Engineer: The target is a Rieske domain-containing protein from Gammaproteobacteria, and the site is a patch of strands and loops. The binder is a nanobody.

Target sequence: MSDQRIVFSEDLQDGELRAIEHEGLHLLISRVAGQYFVTDNLCSHGRVLLSKGKLRGQHIICPLHGARFDVTTGQCLSGPTQQPLKTYPTERSTGELTILLEADESL

Starting nanobody: QVQLVESGGGLVQAGGSLRLSCAASGNTFSNYIMGWYRQTPGSQRELVATILMSKYPPAGNTNYVDSVKGRFTISGDNAKNTVYLQMSSLKPEDTAVYYCNLYAYDFEEDEDYDYWGQGTQVTVSS

Folding the sequences together gives this model.
Amino acid sequence: MSDQRIVFSEDLQDGELRAIEHEGLHLLISRVAGQYFVTDNLCSHGRVLLSKGKLRGQHIICPLHGARFDVTTGQCLSGPTQQPLKTYPTERSTGELTILLEADESL
Amino acid sequence: QVQLVESGGGLVQAGGSLRLSCAASGNTFSNYIMGWYRQTPGSQRELVATILMSKYPPAGNTNYVDSVKGRFTISGDNAKNTVYLQMSSLKPEDTAVYYCNLYAYDFEEDEDYDYWGQGTQVTVSS
């Protein structure tokens, strides 16, 4: 069974971001109002890391093309594409955030 | 503006249950975060649970402080802009003032909004 989870050590303040990479996945971790949200870190057109931008409230802006996303839902709010970011469920425990990856290994 | 109206606090024996509710009257945000925080005298306010309130999928993403997992459940009714905290298996250390919170960001004004209720006392006797 491949790992279906990533564990991240909590150390973010509200309004902070962290980029992580796991087995080819580029993930963006954001903290908003005491809650962590995890999305893809690549802009939906695949060329730019969103973590290079700045989180304003719950919105992240792609630094090159101005696409704007809500990190809590993945919704694309503006920009050259309407494609949303993938979101990842999380579970929180003492000092740790567990990110749940989708499994598609059924045969 | 948004006003938070809390209810459901009180005195309960250890092992008992309470249900808190908080309605966000005047809310016009379509995507916002509501939650419950608690505070004891001499301590900073502590996050208890939060829930993503959104009219769009995937709504209902929740977060809990570790000490309440398995005992407390946060839920939301988006149509009523209301959040609930079902508290079960209460312990004396859960004694605190519980505050409802609503956080939203207004993109057009470039403003964070952070609304708080007046708090409701929960007292758990041993």

How do they meet?

Analyst: With each chain numbered sequentially, the nanobody covers hydrophobic target residues V32, A33 and F37, while CDR3 reaches the target's R56, H59 and R68. All structures and outcomes here are computed, and none is confirmed by experiment.

Engineer: Each candidate modifies the best design so far. What does Y105->F in CDR3 do?

Analyst: It ranks about the same, so tyrosine stays. Both rings rest against target R56, G57 and H59, suggesting that the hydroxyl adds little. Binder F107 also picks up target I61, with no evident benefit.

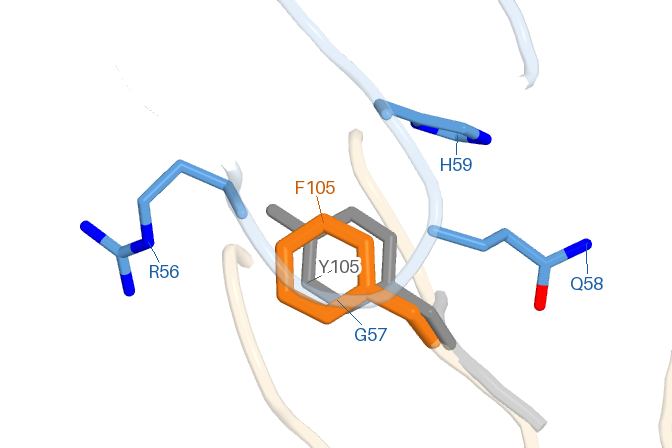
Y105->F, with the old side chain gray, the new one orange, and target R56, G57, Q58 and H59 blue. Dashes in these pictures mark polar contacts in a single prediction; a bond that most other predictions lack is treated as absent in the text.

Engineer: And Y56->T in CDR2?

Analyst: That ranks worse. The tyrosine only grazes target Q75, yet with threonine the nanobody has no reliable placement. So light a contact does not explain the loss.

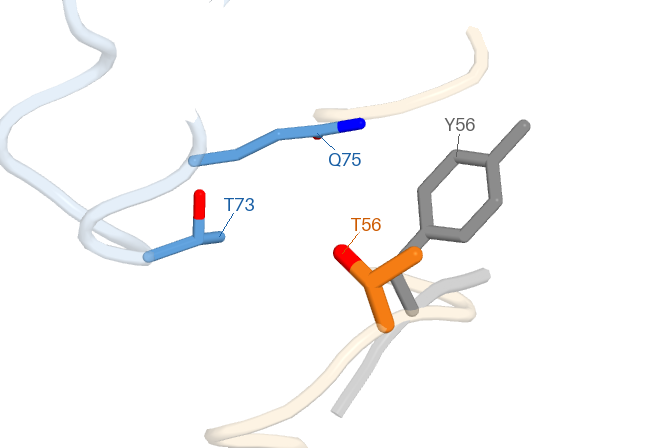
Y56->T beside target T73 and Q75.

Engineer: How does Y103->W in CDR3 fare?

Analyst: It underperforms in silico. Tyrosine lies against target V32 and A33, whereas the tryptophan candidate's pose is uncertain. The larger ring may fit this small hydrophobic patch poorly.

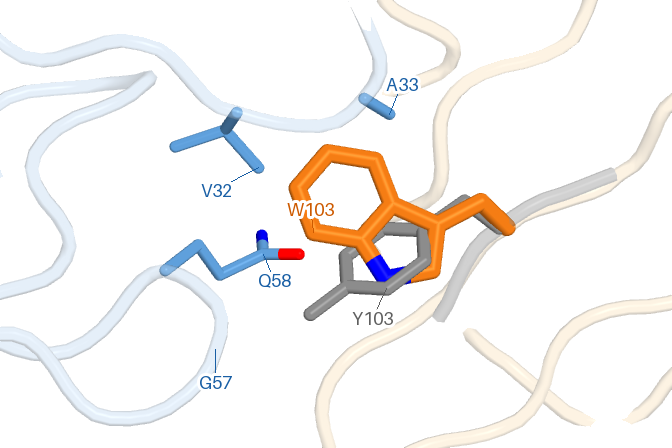
Y103->W laid onto the earlier pose, with target V32, A33, G57 and Q58.

Engineer: What about Y105->M?

Analyst: The predicted effect is negative. The ring's packing along target R56, G57 and H59 gives way to an uncertain arrangement. Flexible methionine may hold that surface less steadily.

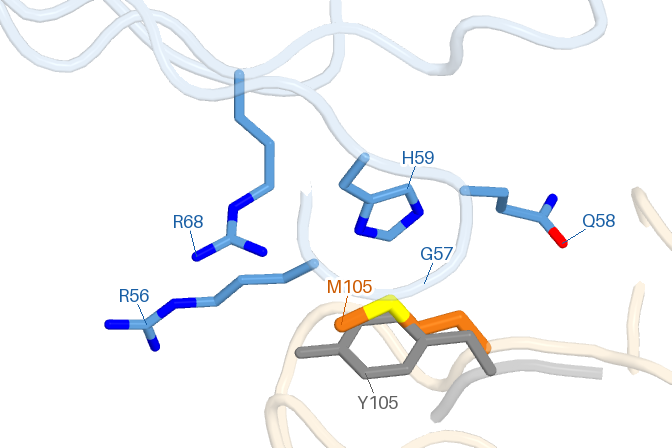
Y105->M near target R56, G57, Q58, H59 and R68.

Engineer: And D112->P, also in CDR3?

Analyst: It is expected to hurt. Aspartate brushes target G57, while proline keeps no lasting contact, although binder P58 gains packing against target T87. Proline's restricted backbone might distort the loop.

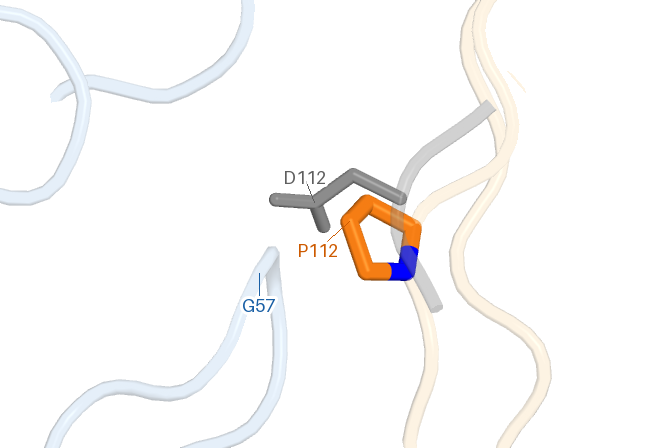
D112->P next to target G57.

Engineer: What happens with Y103->R?

Analyst: This candidate ranks far worse and cannot be placed with confidence. A flexible, charged side chain is probably a poor substitute for a ring against nonpolar target V32 and A33.

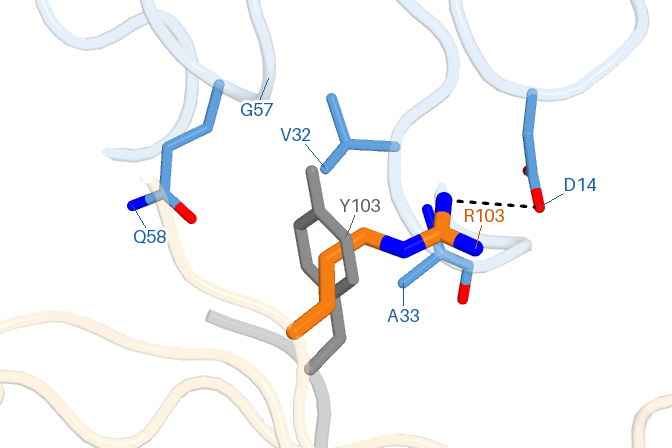
Y103->R with target D14, V32, A33, G57 and Q58.

Engineer: How about D110->Y in CDR3?

Analyst: It is computed to be strongly unfavorable. Aspartate forms a salt bridge with target R56, which neutral tyrosine cannot do, and the pose becomes unreliable. The charge pair likely helps anchor the loop.

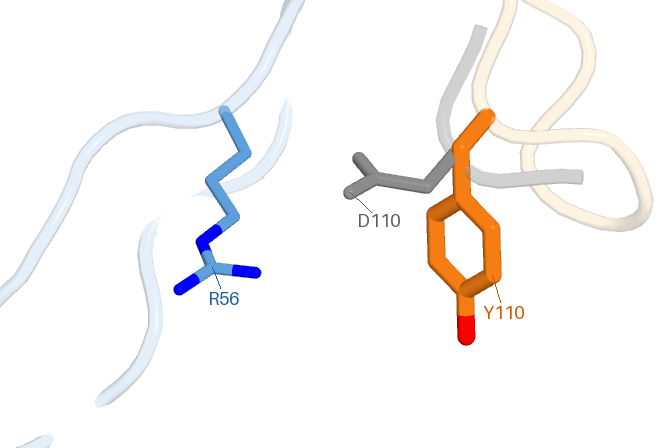
D110->Y beside target R56.

Engineer: And F107->H in the same loop?

Analyst: It underperforms badly in silico. Phenylalanine presses against target H59 and R68, but no dependable pose emerges with histidine. Its smaller, more polar ring may pack less well beside those residues.

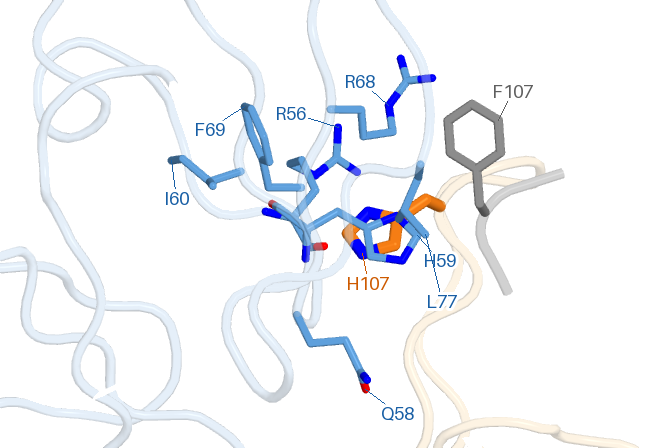
F107->H overlaid on the earlier pose, with target residues including H59, R68 and L77.

Engineer: What does T50->L do in CDR2?

Analyst: The predicted effect is strongly negative. Threonine hydrogen-bonds to target Q35, while leucine leaves the docking in doubt. Its side chain cannot make that bond, and the added bulk may crowd the site.

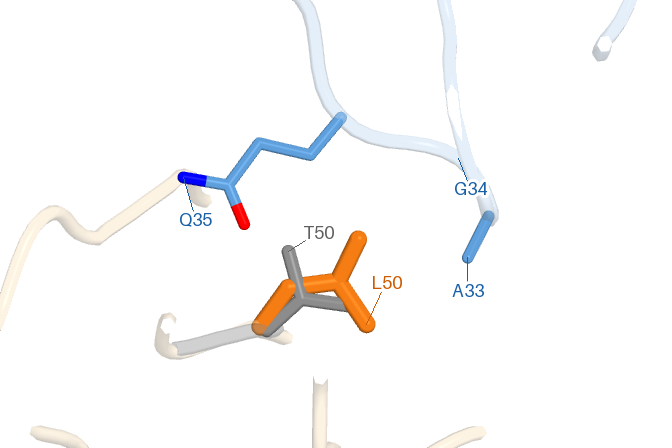
T50->L placed on the earlier pose, near target A33, G34 and Q35.

Engineer: What about F107->Y?

Analyst: That ranks worse. Only a hydroxyl is added to the ring that meets target H59 and R68, yet the pose turns uncertain. Together with the histidine result, this suggests a preference for a nonpolar ring.

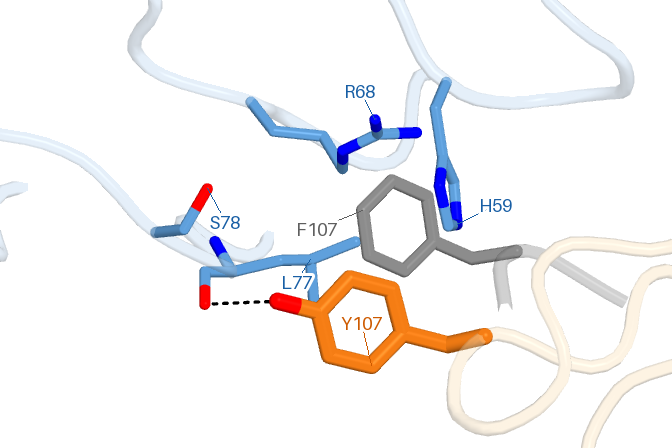
F107->Y among target H59, R68, L77 and S78.

Engineer: And Y103->T?

Analyst: It is expected to hurt considerably, and no convincing complex is predicted. Threonine is probably too short to cover target V32 and A33 as tyrosine does.

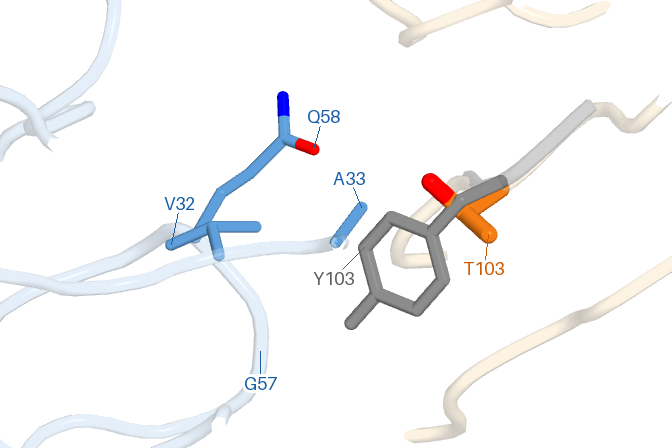
Y103->T facing target V32, A33, G57 and Q58.

Engineer: How does Y105->T fare?

Analyst: It outperforms the starting design in silico and is carried forward. Where tyrosine lies along target R56, G57 and H59, threonine packs against Q58 and H59 and forms hydrogen bonds involving its own backbone and that of Q58. Binder N31 gains a backbone hydrogen bond to target Q58, and binder F107 reaches target L77 and S78. A short polar side chain may let the loop settle closer than either ring or methionine allows.

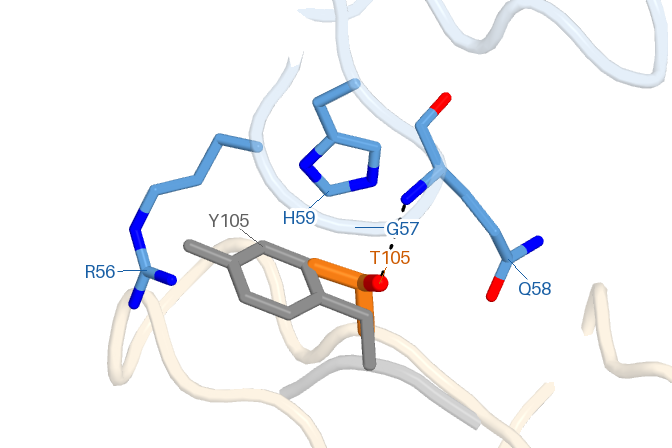
Y105->T alongside target R56, G57, Q58 and H59.

Engineer: With T105 in place, what does P58->S in CDR2 do?

Analyst: It is computed to be favorable and is kept. Proline only skims target T72, T73 and T87, whereas serine hydrogen-bonds to the backbone of T72. Binder N31 also gains packing against target T73. The small hydroxyl seems to turn a loose approach into a specific contact.

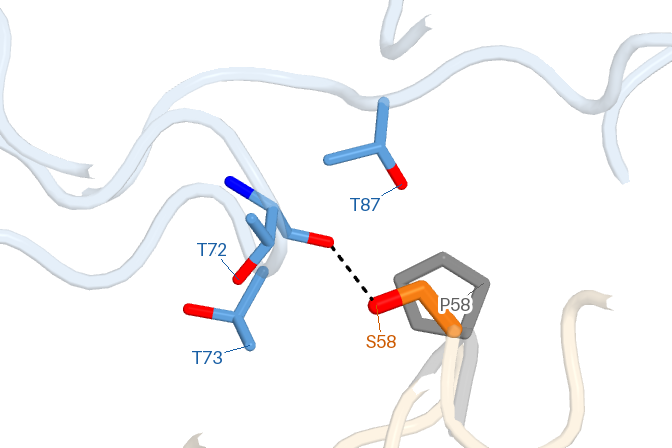
P58->S near target T72, T73 and T87.

Engineer: And N31->L in CDR1?

Analyst: It ranks far worse than the best design so far. Asparagine hydrogen-bonds to target Q75, rests on target T73 and makes a backbone hydrogen bond to target Q58. Leucine yields no trustworthy pose, plausibly because this polar patch needs the side-chain amide.

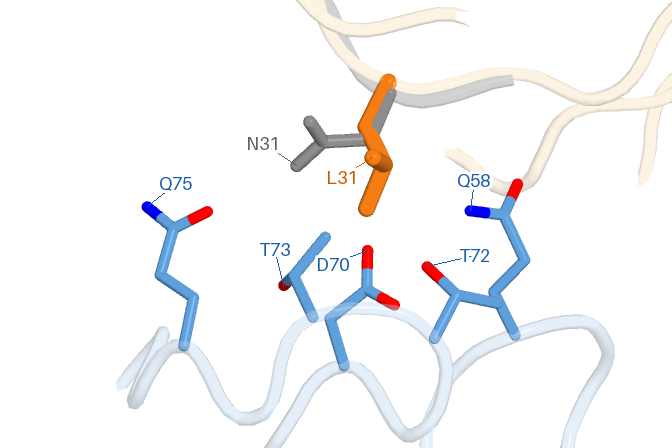
N31->L superimposed on the earlier pose, with target Q58, D70, T72, T73 and Q75.

Engineer: What about D114->H in CDR3?

Analyst: The predicted effect is positive, and the replacement joins T105 and S58. Aspartate has no stable target contact, and histidine only just reaches target A33. Elsewhere, binder N31 gains a hydrogen bond to target D70, and target Q58 gains packing from binder Y103 and a hydrogen bond from binder T105. The benefit may be indirect, since histidine's own contact hardly explains it.

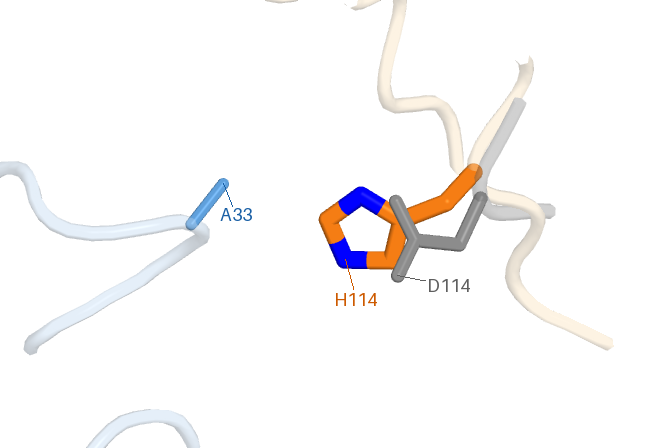
D114->H beside target A33.

Engineer: How does Y103->M do on that background?

Analyst: It underperforms by a wide margin in silico. Tyrosine now touches target Q58 as well as V32 and A33, and methionine leaves the placement unresolved. Hydrophobicity alone appears insufficient, so tyrosine's size and shape probably matter.

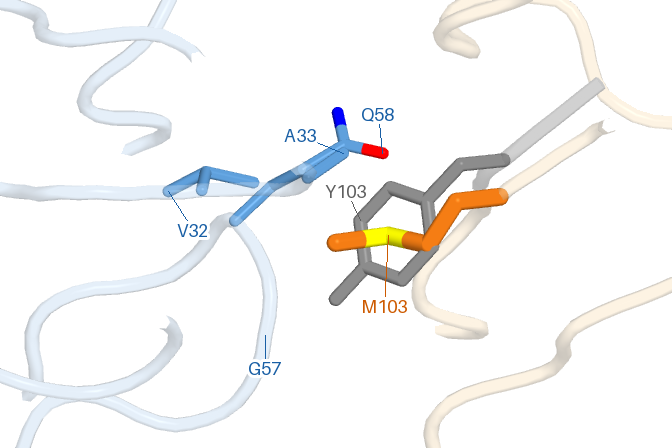
Y103->M with target V32, A33, G57 and Q58.

Engineer: And I33->W in CDR1?

Analyst: That is computed to be highly unfavorable. Isoleucine nestles against target V32 and F37, while the tryptophan candidate lacks a credible pose. The double ring is likely too bulky for the space.

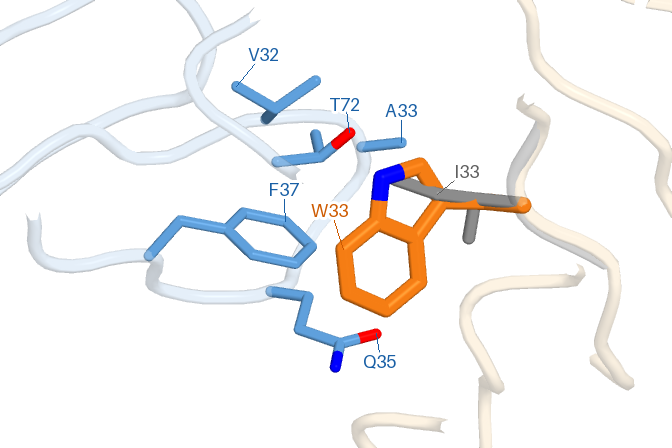
I33->W laid onto the earlier pose, among target V32, A33, Q35, F37 and T72.

Engineer: Which design is best overall?

Analyst: The one combining Y105->T, P58->S and D114->H. It ranks far better than the start, and its interface is predicted with confidence.

Final nanobody: QVQLVESGGGLVQAGGSLRLSCAASGNTFSNYIMGWYRQTPGSQRELVATILMSKYPSAGNTNYVDSVKGRFTISGDNAKNTVYLQMSSLKPEDTAVYYCNLYATDFEEDEDYHYWGQGTQVTVSS

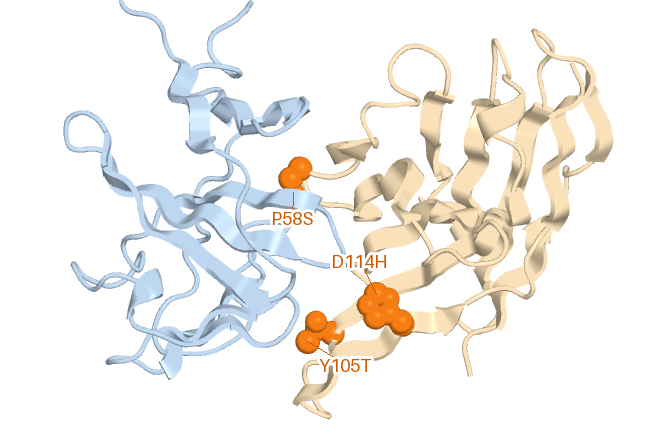
The final complex, with the target pale blue, the binder pale orange and side chains that differ from the start as orange spheres.

Engineer: So what does this target want from a binder?

Analyst: The predictions favor closely fitted packing: a compact aliphatic side chain at binder position 33 against target V32 and F37, tyrosine at 103 over target V32, A33 and Q58, and phenylalanine at 107 against target H59, R68, L77 and S78.

Around these, they favor small polar binder residues: T105 for target Q58, S58 for the backbone of target T72, N31 for target D70 and Q75, and T50 for target Q35. Binder D110 supplies a negative charge for target R56 and R68. Binder Y56, D112 and H114 are also preferred, for less clear reasons. The framework adds contacts with target G34, Q35, R92 and T94, though no replacement tests them.

In the binder, the predictions argue against extra bulk at 33, leucine at 31 or 50, more polar rings at 107, losing the charge at 110, methionine at 105, threonine at 56, proline at 112, and trading Y103 for something larger, shorter, charged or more flexible.